# Side-chain changes in a minibinder against DinB

The binder covered a surface of the damage-inducible protein DinB, from Microvenator marinus, where several loops lie beside a stretch of helices. The loops offered exposed hydrophobic side chains and backbone groups free to form hydrogen bonds, with charged residues among them.

Target sequence: MNEIWEKQAAYNAWMNSRLYELCSALSDEDRKADQGAFFGSVHNTLAHLLLTDLIWMRRLTGDHDVYRFENDAGELVSNPGLDTVLYEDFSKMWARRVTLDEQISEWVKGLEPGAAGRDVGYANMSGKTFSHPLWWAVTHLFNHQTHHRGQLATLLAQMGQDFGTTDLIAHLRINK

Starting design, a minibinder of 70 residues: MRPLNYSREELREKFEELRAGVSPEMVDRFFEHVRRLLRRRGLGSGYSEDEFLDAFAQVLERFLYELDSI

Backbone model:
């Protein structure tokens, strides 16, 4: 299980790096233009991915300092909502994404054998409580990333940006 | 299996839960999704209150599932 998640974390970082690089070629106006997506814009979709990964890492690690909700000004954000944008500055958002992907990879690498079956408990932002195996949450985290990256790839293609291969197997073959 | 029949009071309470968890811009997007669903159902030129409330409830459930994830 840890090897599978280590590969998924590496793929996640690889895809995010390439996606942010492609988005960096857009103007700030183009990144923030409402394209009709669920969260509206490329920027807002990237912001949602960052926020939800921070939420999950807080739940799974209990480390609210490492995975703090911090805005452009370095101020703590309490009680973020579904579509809260922590970073309006794309370069700051990108820097946080890079750091977070490294932290996720290190966390996965440090998991003990058998951790996947351990029950985890948490409350969501509305106070509803949940308990289930750890592997549900980790599987969801990577699946959620892939889902929204698929939305972003579509938006970018509609904006005339070419995104290379997204295939997990292509990444695995290159990085044996 | 999925209940689409909510009382008006239940829908109001659920909608207030959504409003508390999202920006005003996201509320606008919610209603755009309701309008899109009505159009897909062939109701773009007119609908009853029950037809509206059914579409409203279905879209609201989707948005609340997203909200529950955080």
């Amino acid at each position: 299980m840890n090897e599978i998640w280590e590969k998924q974390a590496a793929y996640n970082a690889w895809m995010n790096s390439r996606l942010y690089e492609l988005c960096s070629a857009l103007s700030d106006e183009d990144r923030k233009a409402d394209q009709g997506a669920f969260f509206g814009s490329v920027h807002n979709t990237l912001a949602h991915l960052l926020l939800t990964d921070l939420i999950w890492m807080r739940r799974l690690t209990g480390d609210h300092d490492v995975y703090r909700f911090e805005n452009d000004a370095g101020e703590l954000v309490s009680n973020p909502g579904l579509d809260t944008v922590l970073y309006e500055d794309f370069s700051k958002m990108w820097a946080r994404r890079v750091t977070l992907d490294e932290q996720i990879s290190e966390w996965v690498k440090g998991l003990e054998p058998g951790a996947a079956g351990r029950d985890v408990g948490y409350a969501n932002m509305s106070g509803k409580t949940f308990s289930h195996p750890l592997w549900w949450a980790v599987t969801h985290l990577f699946n959620h990333q892939t889902h929204h990256r698929g939305q972003l790839a579509t938006l970018l293609a509609q904006m005339g940006q070419d995104f290379g291969t997204t295939d997990l197997i292509a990444h695995l073959r290159i990085n044996k | 299996m999925r209940p689409l029949n909510y009382s008006r009071e239940e829908l109001r309470e659920k909608f207030e839960e959504l409003r508390a968890g999202v920006s005003p811009e996201m509320v606008d997007r919610f209603f755009e999704h309701v309008r899109r669903l009505l159009r897909r159902r062939g109701l773009g030129s007119g609908y009853s209150e029950d037809e509206f409330l059914d579409a409203f409830a279905q879209v609201l459930e989707r948005f609340l599932y997203e909200l529950d994830s955080i």

All structures and statements about binding here came from computation, not from experiment.

At the start, binder residues 21 to 23, where the first helix ends, lay against target Leu82 and Asp83. The second and third helices met the target loop carrying Phe38. The binder's last residues, 68 to 70, reached target Ile55, Arg59, Asn124, Met125 and Lys128. Each variant was made from the working design, meaning the best one so far, and compared with it. All changes were in the binder.

1. Changing Phe63 to Ile, Glu66 to Met and Ile70 to Val lowered predicted affinity. In the third helix, Ile63 still touched target Phe38, while Met66 traded target Leu82 for Phe39 and His48. The terminal Val70 gained target Thr52 but left Gly81 and Leu82. Looser packing around that leucine may have mattered, although binder Leu67 picked it up, and no single change could be blamed.

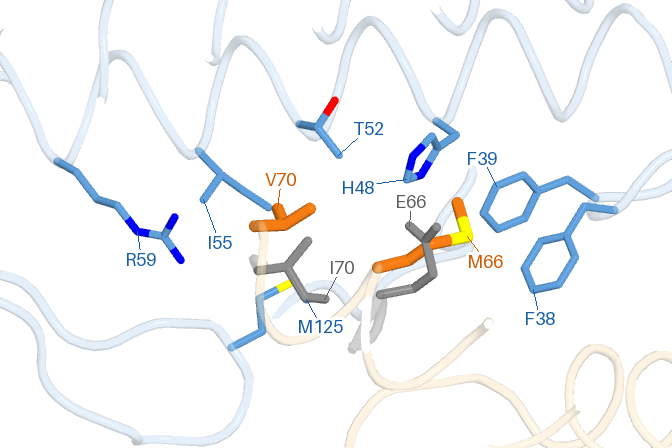
Ile70 to Val and Glu66 to Met, with old side chains gray, new ones orange and target residues, including Phe38, His48 and Thr52, blue. Throughout, dashed lines are the polar contacts of just the one model drawn; the text counts only contacts that most of the models share.

2. With Ser23 to Ala, Arg29 to Met and Ile70 to Val, the variant scored far below the working design. Ser23 had hydrogen-bonded to target Asp83, and Arg29 had formed a salt bridge with target Asp34. Neither replacement side chain can make those interactions, but the binder could not be placed reliably, so the cause remained uncertain.

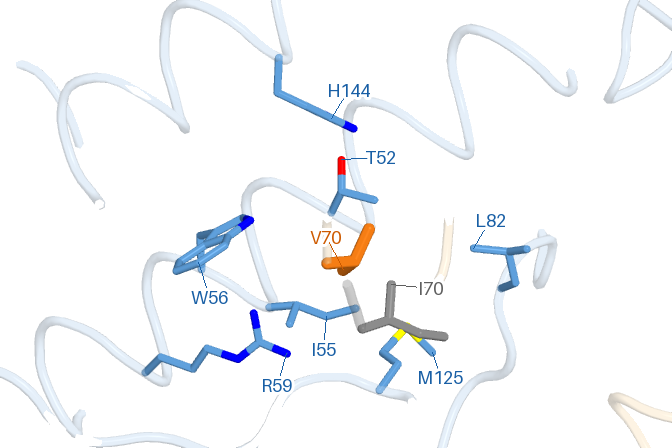
Ile70 to Val, with target residues including Thr52, Ile55, Arg59 and Met125.

3. Arg62 to Lys left predicted affinity about the same. Both residues rested against target Phe38 from the third helix, suggesting that one long, positively charged side chain served as well as the other. Arg62 was retained.

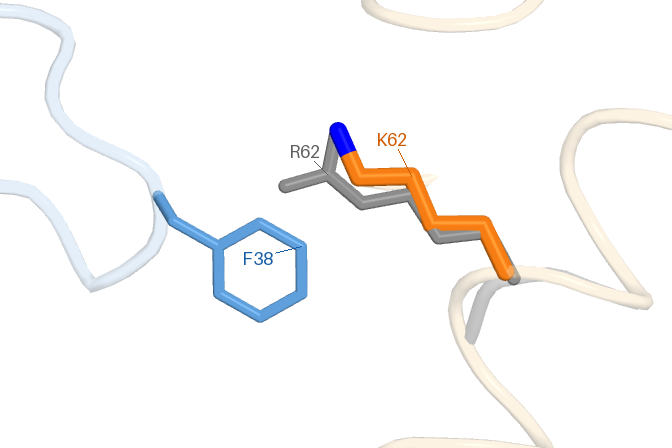
Arg62 to Lys beside target Phe38.

4. The variant with Arg12 to Glu scored level with the working design and was not kept. This position in the first helix had no lasting contact with the target in either form, which probably explains why reversing its charge mattered so little.

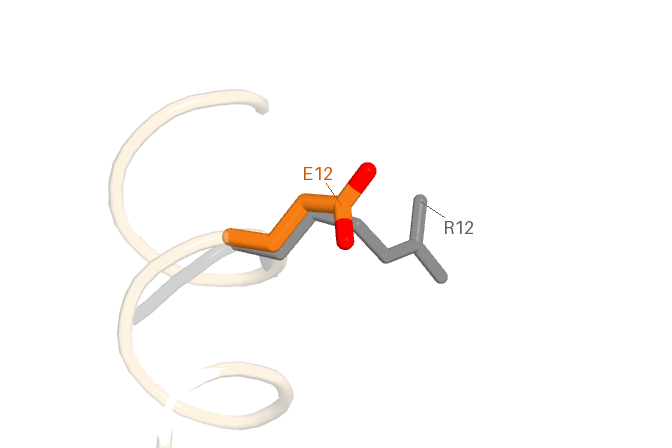
Arg12 to Glu, with no target residue near enough to be drawn.

5. Gly21 to Met was expected to leave affinity essentially unchanged. Residue 21 kept its backbone hydrogen bond to target Leu82, and the new side chain reached target Met125, while contacts shifted at the binder's tail. An added contact was evidently not enough in itself, perhaps because holding a flexible methionine still has a cost. Gly21 stayed.

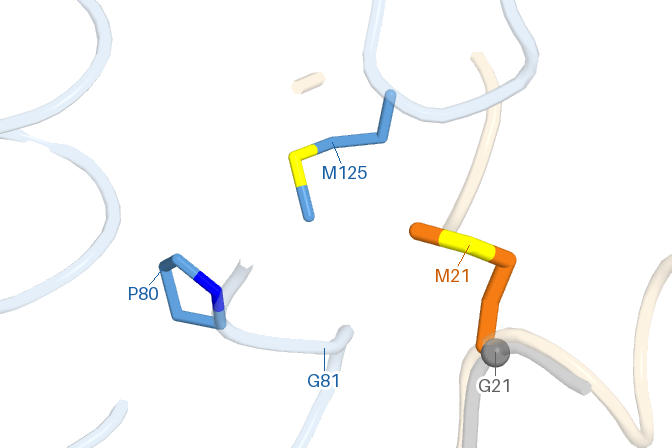
Gly21 to Met near target Pro80, Gly81 and Met125.

6. Gly21 to Phe was expected to enhance affinity, and this variant became the working design. The backbone bond to target Leu82 survived, and the ring lay against target Met125 and Ser126. Binder Leu67 also gained contact with that methionine. A broad, rigid ring plausibly covered this loop better than a flexible chain, letting one residue engage two target loops.

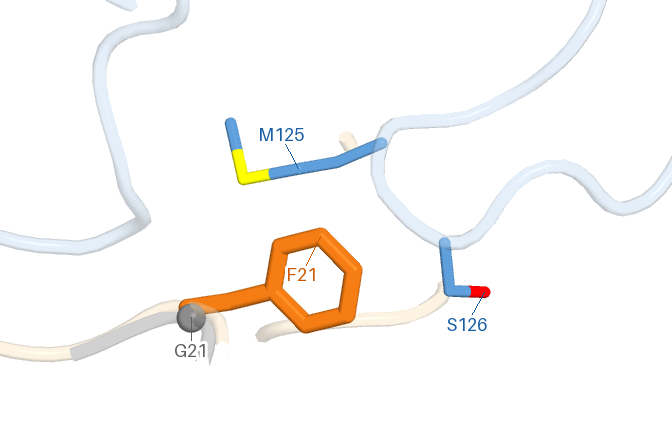
Gly21 to Phe with target Met125 and Ser126.

7. Predicted affinity for the combination of Val22 to His, Leu67 to Trp and Ile70 to Leu was lower. His22 and Trp67 both made new contacts with the target's Leu82 loop, and Leu70 added target Ile55. Binder Phe21, however, lost both its backbone bond and its ring contacts. The larger residues may have crowded it out, giving up more than they added.

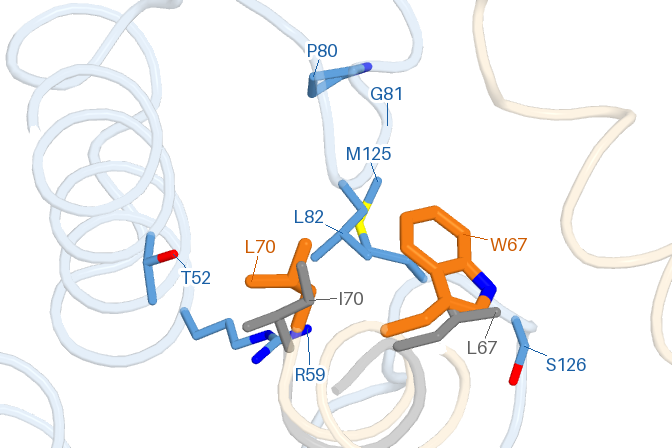
Ile70 to Leu and Leu67 to Trp, with target residues including Thr52, Gly81, Leu82 and Met125.

8. His33 to Gln made no appreciable difference to predicted affinity and was set aside. In the second helix, the histidine had only grazed target Gly36, Ala37 and Phe38, and the glutamine just brushed the last of these. Binder Arg29 gained hydrogen bonds to that loop's backbone but lost packing against it, possibly an even trade.

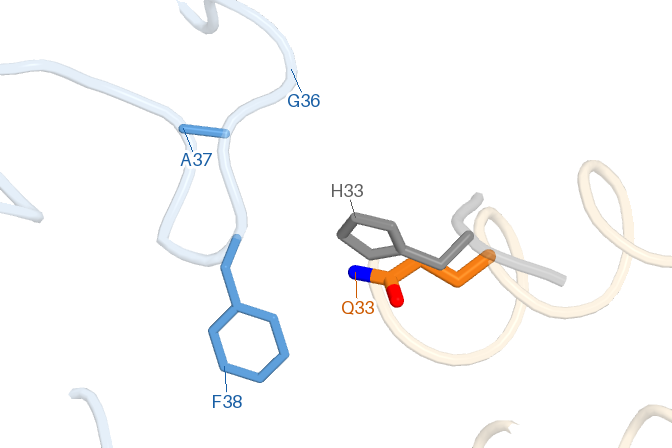
His33 to Gln beside target Gly36, Ala37 and Phe38.

9. Together, Phe63 to Leu, Glu66 to Val and Leu67 to Gln scored below the working design. Leu63 still met target Phe38, but the short Val66 gave up the glutamate's packing against target Phe38 and Leu82, and Gln67 touched target Leu82 instead of Met125. Salt bridges to target Asp34 and Lys128 also disappeared. The third helix seemed to fit less well, though the changes were not separated.

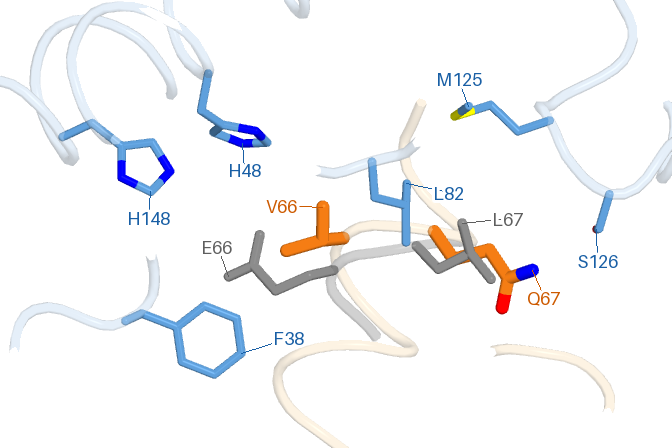
Glu66 to Val and Leu67 to Gln, with target residues including Phe38, His48, Leu82 and Met125.

10. Phe21 to Ser was expected to reduce affinity. Serine preserved the backbone bond to target Leu82 but not the contacts with target Met125 and Ser126, and binder Leu67 also lost its hold on that methionine. This supported the inference that the benefit of Phe21 came from its ring.

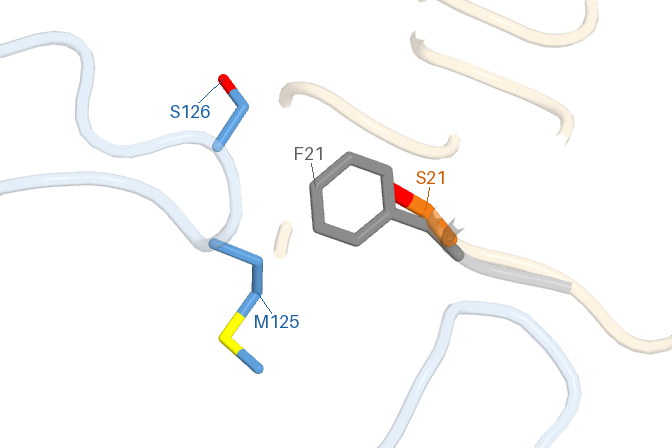
Phe21 to Ser with target Met125 and Ser126.

11. After Ile70 to Glu, predicted affinity was lower. The terminal residue kept its backbone bonds to target Arg59 and Met125, exchanged target Leu82 for His48, and gained a hydrogen bond to target His144. A carboxylate is costly to remove from water, and in this partly hydrophobic spot the new bond probably did not repay that cost.

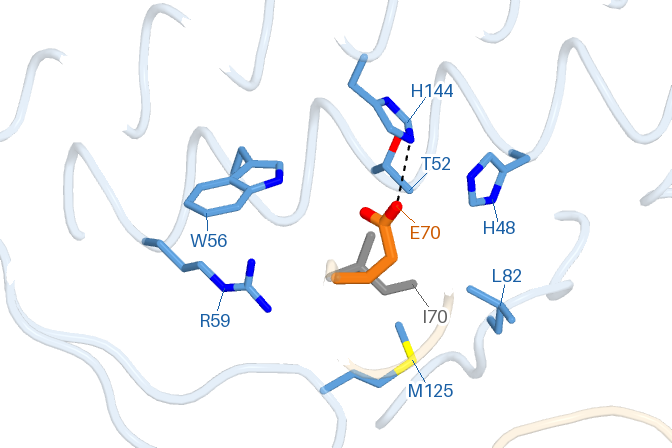
Ile70 to Glu among target residues including His48, Thr52, Leu82 and His144.

12. The variant carrying Phe21 to Tyr, Arg36 to Met and Asp68 to Thr had much lower predicted affinity. Tyr21 retained the ring contacts and added a hydrogen bond to the backbone of target Ser126. In the second helix, Met36 lost the arginine's bond to target Gly36, while Thr68 left target Asn124 and Lys128 for Thr52, His140 and His144. The whole binder shifted, perhaps because those polar anchors were gone, so tyrosine could not be judged alone.

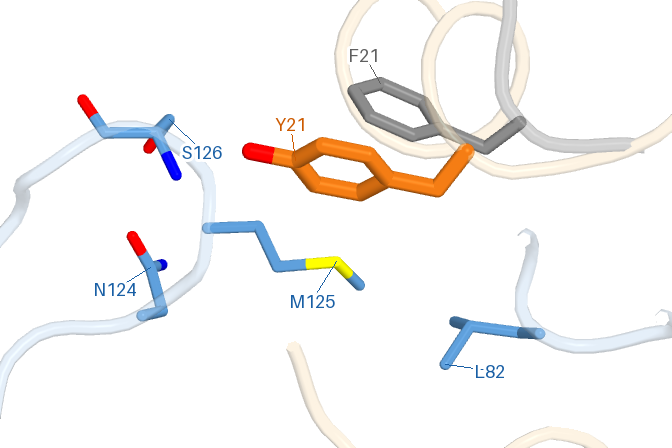
Phe21 to Tyr near target Leu82, Asn124, Met125 and Ser126.

13. Arg29 to Val scored above the working design and was carried forward. The arginine, in the second helix, had paired with target Asp34 and lain against Phe39 and Gly40, whereas valine only skimmed them. One turn along, binder His33 now packed against target Phe38 and hydrogen-bonded to the backbone of Ala37 and Phe38. The smaller residue may have let the helix settle against this loop, outweighing the loss of salt bridges to target Asp34 and Lys128.

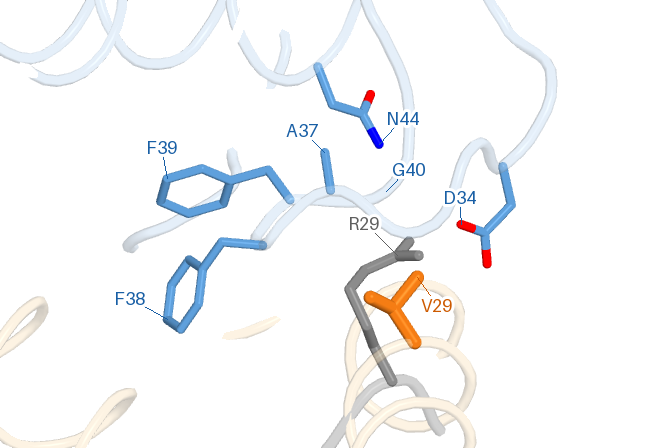
Arg29 to Val, with target residues including Asp34, Phe38, Phe39 and Gly40.

14. Combining Phe21 to Trp, Asp68 to Leu and Ser69 to Glu was expected to reduce affinity sharply. No dependable model of the complex emerged, leaving only the old contacts to reason from. Tryptophan may have been too large beside target Met125, leucine could not reproduce the aspartate's side-chain bond to target Asn124, and glutamate added charge where serine had scarcely met the target.

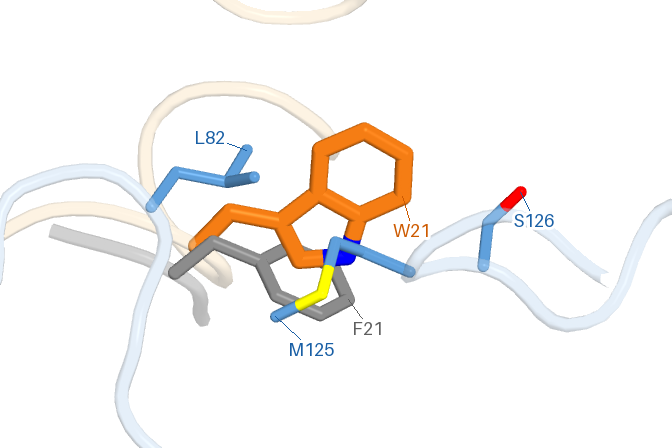
Phe21 to Trp near target Leu82, Met125 and Ser126.

15. With Glu32 to Arg, Arg62 to Ala and Ile70 to Val, predicted affinity was higher, and all three entered the working design. In the second helix, Glu32 had sat near the like-charged target Asp34, and Arg32 formed a salt bridge with it. Ala62 still touched target Phe38. Val70 kept its backbone bonds and contact with target Thr52, packing against Ile55 in place of Leu82 and Met125. The charge reversal offered a plausible explanation, but it was not tested alone.

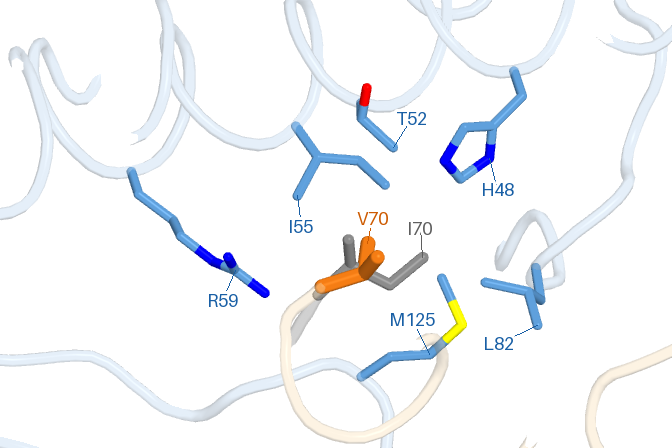
Ile70 to Val among target residues including Thr52, Ile55, Arg59 and Met125.

16. Val22 to Leu, Arg32 to Leu and Ala62 to Asn together scored about the same as the working design and were not adopted. Leu22 maintained contact with target Leu82, while Leu32 and Asn62 made only glancing contact with target Asp34 and Phe38, respectively. The contacts did not explain why losing the salt bridge was tolerated, a reason not to credit it with the previous gain.

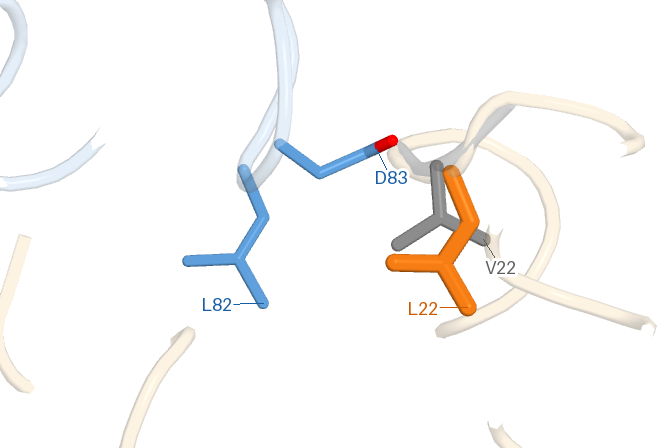
Val22 to Leu beside target Leu82 and Asp83.

The best design overall was variant 15, which carried Gly21 to Phe, Arg29 to Val, Glu32 to Arg, Arg62 to Ala and Ile70 to Val. Its predicted affinity was far higher than that of the starting design, and its interface was modelled with confidence.

Final sequence: MRPLNYSREELREKFEELRAFVSPEMVDVFFRHVRRLLRRRGLGSGYSEDEFLDAFAQVLEAFLYELDSV

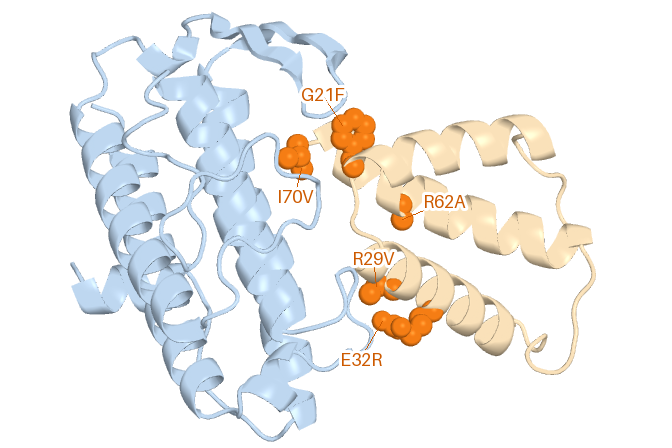
The final complex, with the target pale blue, the binder pale orange and side chains that differ from the start shown as orange spheres.

The predictions favored a binder that combined hydrophobic packing with hydrogen bonds to the target's loop backbones. The clearest preferences were phenylalanine at binder position 21, covering target Met125 and Ser126, and a compact valine at 29, with binder His33 engaging the target's Phe38 loop. Binder position 70 suited a branched hydrophobic residue, with its backbone bonded to target Arg59 and Met125. Binder position 62 appeared tolerant, and at 32 either arginine or leucine appeared acceptable near target Asp34.

They also favored keeping binder Ser23 against target Asp83, binder Asp68 against target Asn124, and binder Phe63, Glu66 and Leu67 across target Phe38, Leu82 and Met125, although that evidence came only from combined changes. They disfavored serine at binder position 21, a negative charge at 70 and, less certainly, added bulk that displaced binder Phe21.